A glutamate sits on a strand of this peptidase from Betaproteobacteria, its negative charge lying right beside a run of hydrophobic side chains. The starting nanobody bound around it in the model, using all three CDR loops. All structures and binding effects described here were predicted by computer, and none was measured in a lab.

Target sequence: MEQLIRHPQATFLLRVRGDSMRGVGIFDGDVVLVDRAIRPRSGHVVIAVVDGEFVCKTLAIRADRVRLKAANPTFADIVPKEGQTLEIWGVVTAAIKQFKN

Starting nanobody: QVQLVESGGGLVQAGDSLRLSCAASGRTVRFLNLGWFRQAPGKERERVASINLQIDFIDYADSVKGRFTISRDNAKRTLYLQMNTLKPEDTAVYYCAATDDNLNKYWGQGTQVTVSS

Here is the predicted structure of the unmutated complex.
């Protein structure tokens, strides 16, 4: 368990719906582990808040510009517009697929 | 085009319950978020409750936690707000809102809720 959860008091479970992140192996109904203690960096899969709207995207930072990328070509990337707020709420560290039994 | 139509508003007494409905019709788009907002006279529009459709997450304003419940019926394309233990401070025009996956926002026309003492 310690290999999967580095910061137990800062780790949260969120269920994902839809297919926007399937390219990184996150599928509809999966549970993601989100660590709020990890400093977000370019390339991390993150839970971000853009103008109060929570999204799961890949964080891309280039020349101090931020892009929140979908991992599915049928979904749009989000580039925060002038006047919009952006917060990186946490870094996704794992995805758990639960099978029915 | 996407259309949102609210119903279920009215005049009630403090302590009563009321259920708002919001029907979505027209072109099908990918929604990221569905929610209820309200605006009282002389105040800014505020978020009351929302459902995030990507990260199965429900958020409530502190002023309504424990009293209001947001829910939806995907088959009927309908969003609901169950409002229990209503207070005069809940008096407002209530708006249904949706945000698509490009962060475009869609609004209903609003329904009046008036809570008298």
């Amino acid at each position: 368990m310690e290999q999967l959860i580095r910061h137990p008091q800062a780790t949260f479970l969120l269920r994902v719906r839809g297919d926007s992140m399937r390219g990184v192996g996150i599928f509809d109904g999966d549970v993601v582990l989100v660590d709020r203690a990890i400093r977000p960096r370019s390339g991390h899969v993150v839970i971000a808040v853009v103008d109060g709207e929570f999204v799961c995207k890949t964080l891309a930072i280039r020349a101090d510009r931020v892009r929140l990328k979908a991992a599915n070509p049928t979904f749009a990337d989000i580039v925060p517009k002038e006047g919009q707020t952006l917060e990186i709420w946490g870094v996704v560290t794992a995805a758990i697929k639960q099978f029915k039994n | 085009q996407v259309q949102l139509v609210e119903s279920g508003g009215g005049l009630v007494q403090a302590g009563d319950s009321l259920r708002l409905s919001c029907a979505a019709s027209g072109r099908t788009v990918r929604f990221l978020n569905l929610g209820w907002f309200r605006q009282a006279p002389g105040k800014e529009r505020e978020r009351v409750a929302s459902i995030n459709l990507q990260i199965d997450f429900i958020d409530y304003a502190d002023s309504v936690k424990g009293r209001f419940t947001i829910s939806r019926d995907n088959a009927k394309r309908t969003l609901y707000l169950q409002m229990n233990t209503l207070k005069p401070e809940d008096t407002a025009v209530y708006y249904c809102a949706a945000t698509d996956d490009n962060l475009n926002k869609y609004w209903g026309q609003g329904t009046q809720v008036t809570v008298s003492s």

Numbering is sequential along each chain, with no antibody scheme applied. The glutamate is target E53, which was contacted by binder N33 in CDR1 and by T99, L103 and K105 in CDR3. CDR2 lay against the target segments L14 to R17 and F54 to C56. Each candidate carried one or more swaps in the binder and was compared with the incumbent, the best design up to that point.

## Candidate 1: position 103

L103->Q ranked far lower than the starting design. The CDR3 leucine had rested against target V50, E53 and I78, and with glutamine the model could not place the binder reliably. A polar amide is probably a poor partner for that largely hydrophobic patch.

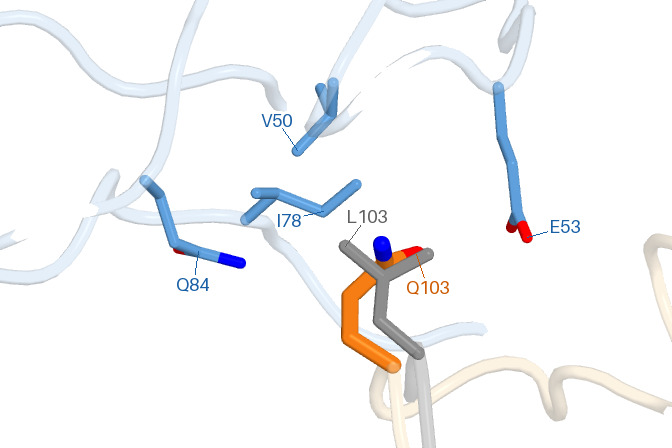
L103->Q beside target V50, E53, I78 and Q84, with the old side chain in gray, the new one in orange and target residues in blue. Dashes in these pictures mark polar contacts in a single prediction; the text counts only contacts that most of the models share.

## Candidate 2: position 55

I55->F was computed to be unfavorable. The CDR2 isoleucine had nestled among target L14, I47, F54 and V55. Phenylalanine kept those contacts and added target V16 and C56, but binder D56 lost its hold on target R15, including a hydrogen bond between their backbones. The larger ring may have pushed the loop out of position.

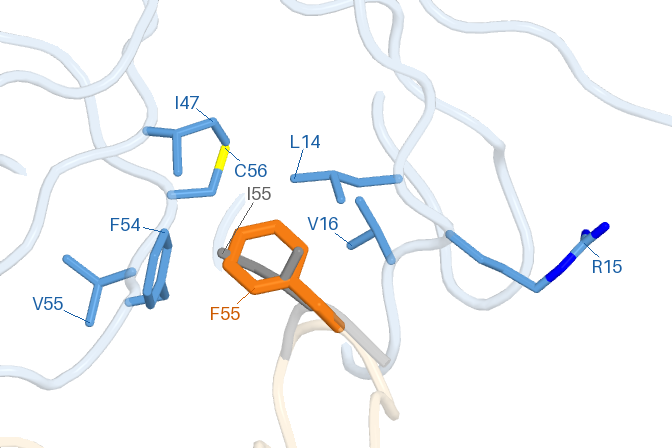
I55->F among target L14, R15, V16, I47, F54, V55 and C56.

## Candidate 3: positions 55 and 103

With I55->L and L103->P, the binder was much less likely to bind, by the model. No dependable complex emerged. Leucine changes the branching of the side chain facing target L14 and F54, while proline shortens the one facing target V50 and constrains the CDR3 backbone. Either could have been responsible.

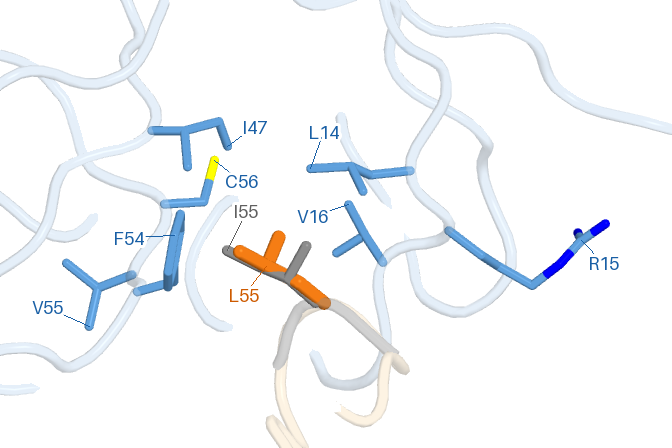
I55->L with target L14, I47, F54, V55 and their neighbors.

## Candidate 4: positions 57 and 99

F57->L with T99->R ranked higher and became the incumbent. Binder L57 leaned on target F54, as phenylalanine had. In CDR3, T99 had hydrogen-bonded to target E53, whereas the longer, positive arginine formed salt bridges with both target D51 and E53. Binder Q54 also gained contact with target V55, and binder L103 left target I78. Pairing with two acids is a plausible source of the gain, though neither swap was tested alone.

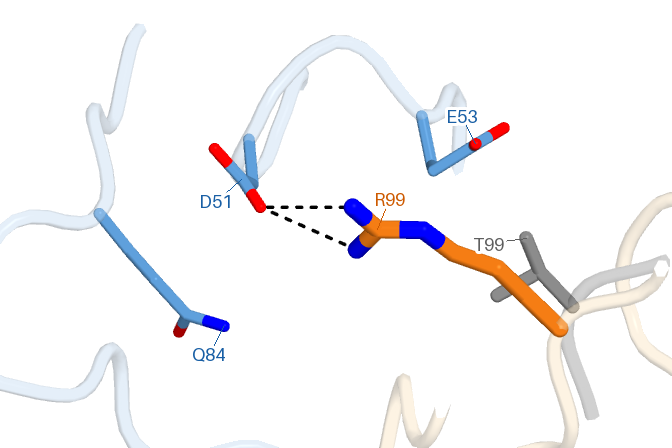
T99->R next to target D51, E53 and Q84.

## Candidate 5: positions 53, 54 and 99

The predicted effect of L53->M, Q54->K and R99->E was strongly negative. The binder's placement became uncertain. Glutamate at 99 would face target D51 and E53, presumably turning attraction into repulsion. The trio also replaced binder Q54, which had hydrogen-bonded to target R17, S20 and C56, and binder L53, which only grazed target R17.

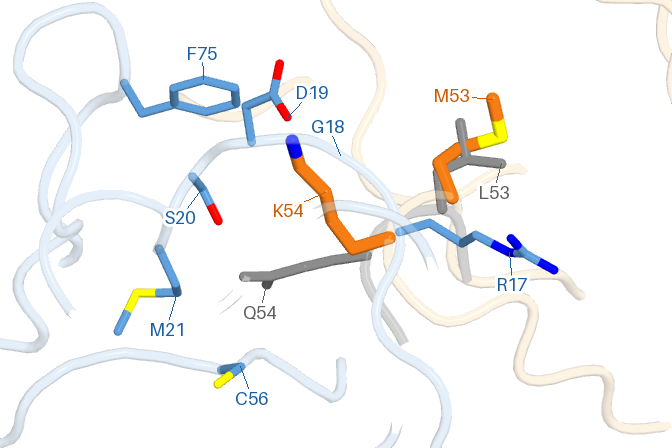
Q54->K and L53->M laid onto the earlier design's pose, near target R17, S20, C56 and F75.

## Candidate 6: positions 57 and 104

L57->Y with N104->D ranked about level with the incumbent, which stayed. Tyrosine lost the steady contact that leucine had made with target F54, while aspartate turned a glancing approach to target K81 into a salt bridge. The two effects may have cancelled, or both may have been small.

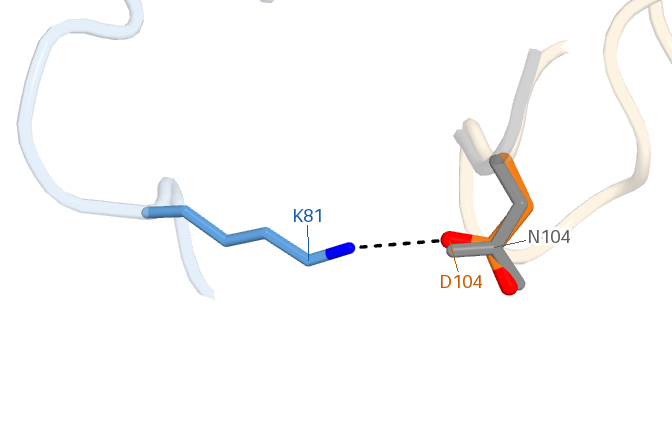
N104->D beside target K81.

## Candidate 7: positions 56, 102 and 103

Together, D56->Y, N102->R and L103->T ranked much lower. The model found no convincing arrangement. Tyrosine gave up the charge that binder D56 had paired with target R17, arginine brought positive charge near target K81, and threonine offered target V50 a smaller, more polar partner. That last change echoed candidate 1, but the blame could not be divided.

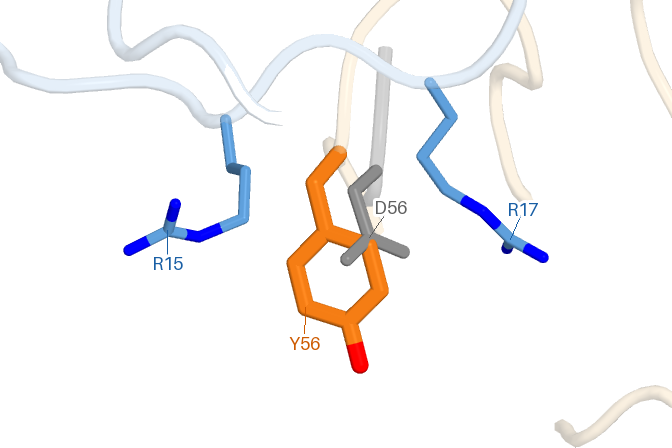
D56->Y with target R15 and R17.

## Candidate 8: positions 32 and 99

L32->N and R99->K were computed to be very unfavorable. The predicted complex was too uncertain for its contacts to be read. Asparagine removed a hydrophobic CDR1 partner for target V55. Lysine kept the charge at 99 but lacks arginine's broad guanidinium group, so it may have spanned target D51 and E53 less well.

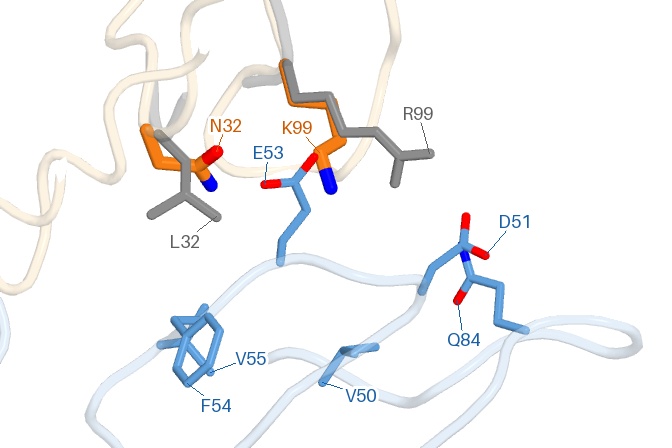
R99->K and L32->N laid onto the earlier design's pose, near target D51, E53 and V55.

## Candidate 9: positions 53 and 99

L53->N with R99->T left the binder less likely to bind, by the model. Asparagine brushed target R17 much as leucine had. Threonine hydrogen-bonded to target E53 but gave up both of arginine's salt bridges. Binder K105 paired with target E53 and binder L103 regained target I78, apparently without making up for what the two swaps cost.

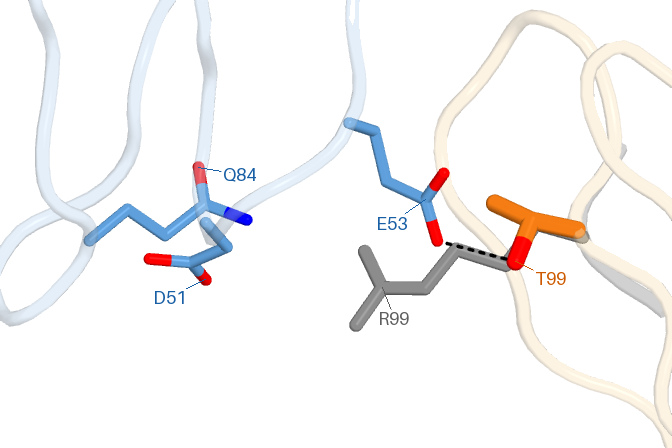
R99->T near target D51, E53 and Q84.

## Candidate 10: position 33

On its own, N33->D had a large negative predicted effect. The asparagine had hydrogen-bonded to target E53, and without it no trustworthy binding mode appeared. Aspartate is nearly the same shape, so the likely cause was chemical: a hydrogen-bond donor had become a negative charge facing another negative charge.

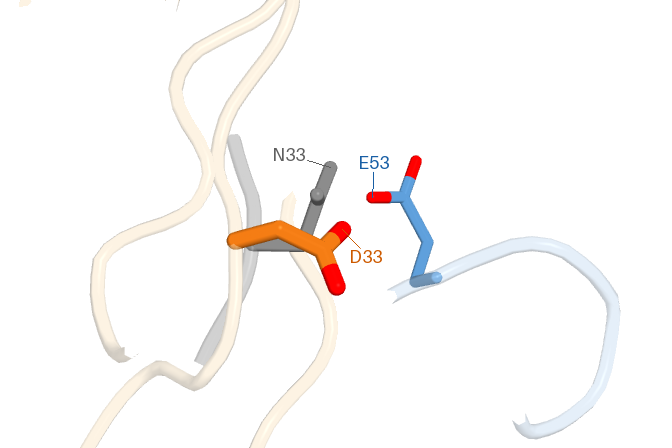
N33->D facing target E53.

## Candidate 11: positions 53 and 55

L53->M with I55->T ranked far below the incumbent. The model failed to settle on a complex. Threonine is branched like isoleucine but smaller, and it would put a hydroxyl among target L14, F54 and V55. That seems a likelier culprit than methionine near target R17, although the two were not separated.

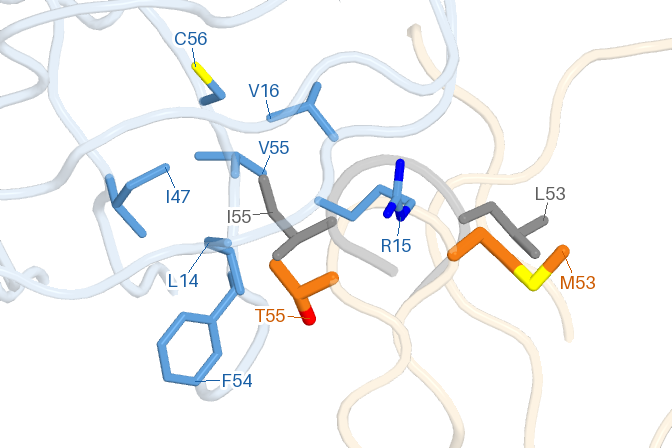
I55->T among target L14, F54, V55 and nearby residues.

## Candidate 12: positions 33, 57 and 99

N33->T, L57->Y and R99->T made little predicted difference, so the incumbent was kept. Both threonines hydrogen-bonded to target E53. Binder Y57 again had no lasting contact, and binder I55 lost target L14. As in candidate 9, binder K105 paired with target E53 and binder L103 reached target I78. Arginine at 99 was therefore dispensable in this combination, and the contacts did not clearly explain why this candidate fared better than candidate 9.

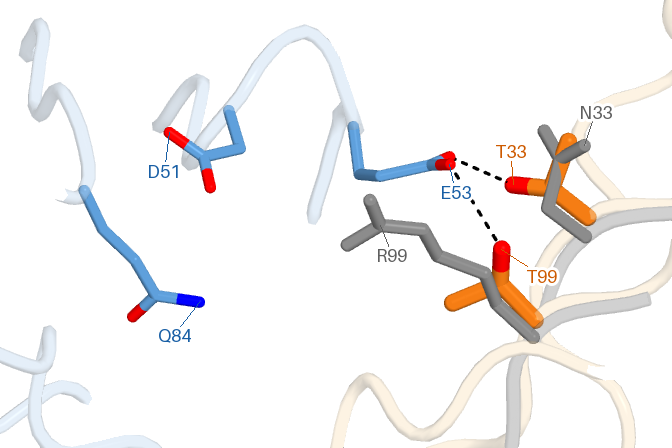
R99->T and N33->T with target D51, E53 and Q84.

## Candidate 13: position 102

N102->Q was computed to be favorable and was carried forward. Asparagine had only skimmed target A76, D77 and K81, and glutamine likewise skimmed A76 and K81. Elsewhere, binder R99 gained a hydrogen bond to the backbone of target D51. The benefit may have been indirect, through a small adjustment of CDR3.

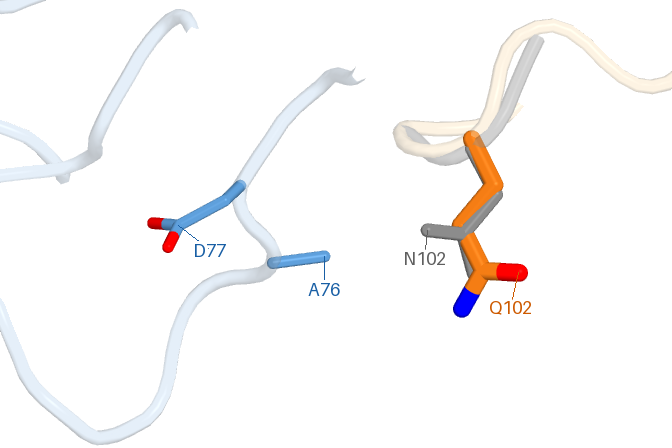
N102->Q near target A76 and D77.

## Candidate 14: positions 33, 54 and 56

The combination N33->S, Q54->D and D56->W ranked higher and took over as incumbent. Serine preserved the hydrogen bond to target E53. Binder D54 retained the hydrogen bonds to target R17, S20 and C56 and added a salt bridge with target K57. Tryptophan gave up the salt bridge with target R17, but it kept the backbone pairing with target R15 and lay against both arginines, whose flat charged groups suit an aromatic ring.

Binder N52 and Q102 gained backbone hydrogen bonds to target R17 and K81, respectively. On the other side of the ledger, binder I55 and L103 lost some packing, and framework R72 came close to the like-charged target R17. No single swap could be credited.

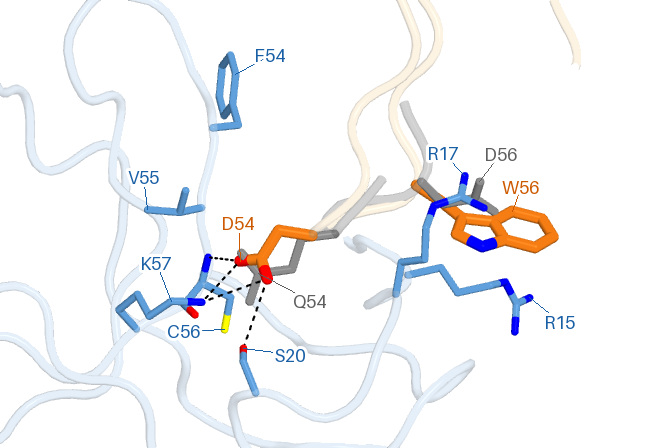
Q54->D and D56->W with target R15, R17, S20, C56 and K57.

## Candidate 15: positions 33, 53 and 103

By the model, S33->V, L53->K and L103->F made binding far less likely. Valine touched target E53 but could not hydrogen-bond to it. Lysine loosened the contact that binder L53 now made with target R17 and brought a like charge near it. Leucine at 103 had met target V50 and Q84, whereas phenylalanine spread across target V50, E53, V55 and I78. Binder R99 lost its salt bridge to target E53 and its hydrogen bond to the backbone of target D51. The extra packing apparently did not repay the lost polar bonds.

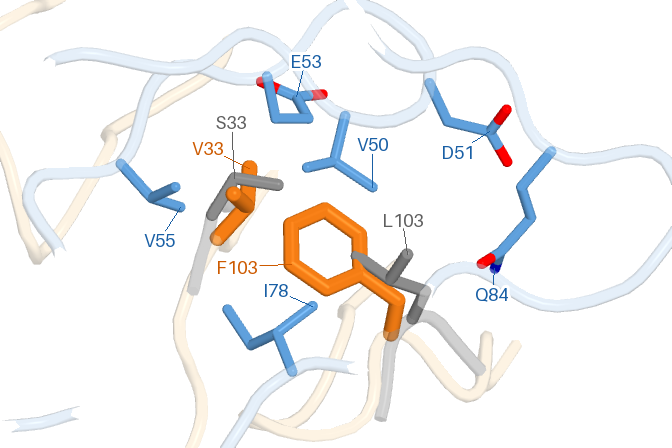
L103->F and S33->V around target V50, E53, V55 and I78.

## Candidate 16: positions 53 and 54

For L53->K with D54->N, the predicted effect was sharply negative. Lysine stayed against target R17, placing two positive groups together. Asparagine kept the bonds to the target backbone, but it lost target S20 and made only a hydrogen bond to target K57. Both swaps made CDR2 more positive beside basic target residues, which probably outweighed any relief from binder R72 moving away from target R17.

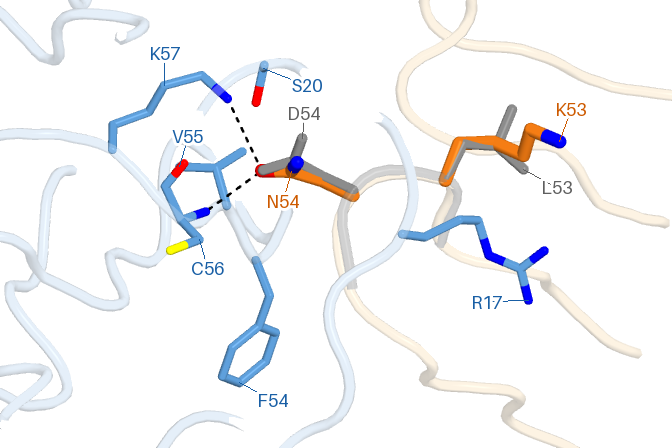
D54->N and L53->K near target R17, S20, C56 and K57.

## Candidate 17: positions 53, 99 and 103

L53->V, R99->L and L103->F ranked much lower. Valine hardly reached target R17. Leucine at 99 touched target E53 but offered neither salt bridges nor a side-chain hydrogen bond. Phenylalanine kept target V50 and Q84 and added D51, while binder L32 lost target V55. Facing two acids with hydrophobic groups was plausibly costly, though no swap was isolated.

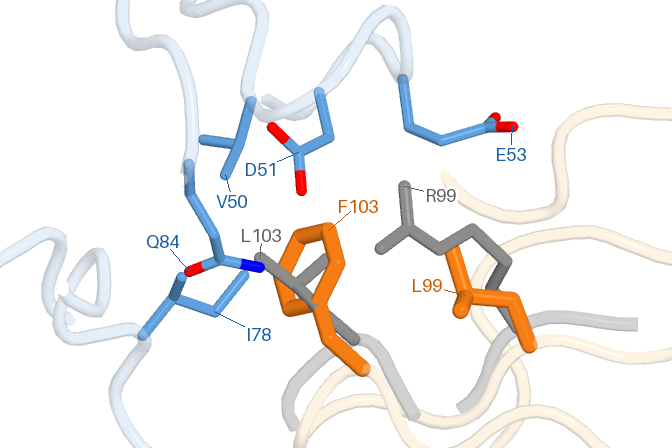
L103->F and R99->L by target V50, D51, E53 and Q84.

## The best design

Candidate 14 was the best overall. It ranked far higher than the start and had a confidently predicted interface, carrying N33->S, Q54->D, D56->W, F57->L, T99->R and N102->Q.

Final nanobody: QVQLVESGGGLVQAGDSLRLSCAASGRTVRFLSLGWFRQAPGKERERVASINLDIWLIDYADSVKGRFTISRDNAKRTLYLQMNTLKPEDTAVYYCAARDDQLNKYWGQGTQVTVSS

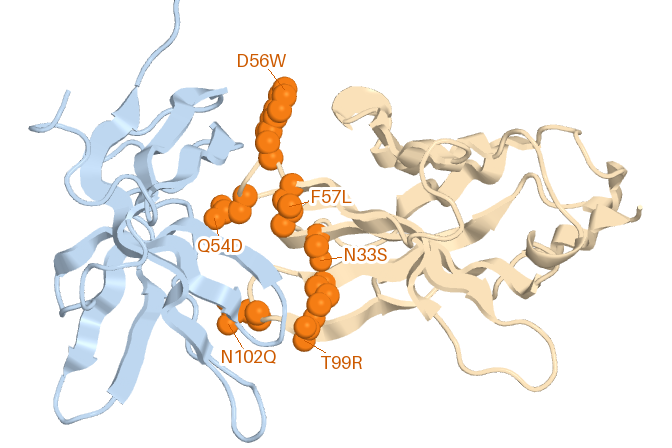
The whole final complex, with the target in pale blue, the binder in pale orange and side chains that differ from the start as orange spheres.

## What this target wants

At the acidic pair, target D51 and E53, the predictions favor hydrogen-bond donors and positive charge. Binder position 33 worked with serine, asparagine or threonine. Arginine at 99 reached both acids, although threonine held level in one combination. Glutamine was preferred to asparagine at 102.

Along the basic stretch, the predictions favor a CDR2 that pairs its backbone with target R15 and R17. The best design had aspartate at binder 54 for target S20 and K57, and tryptophan at 56 against the arginines.

The hydrophobic contacts favor medium-sized aliphatic side chains, with binder I55 against target L14 and F54 and binder L103 against target V50. Binder L32 and L53 also look worth keeping, though they were only ever changed alongside other positions.

The clearest things to avoid, each predicted to be unfavorable as a lone swap, are aspartate at binder 33, phenylalanine at 55 and glutamine at 103. Combined swaps also argue against lysine at binder 53 and against acidic or hydrophobic residues at 99. Extra packing is unlikely to help where it costs hydrogen bonds or charge pairs.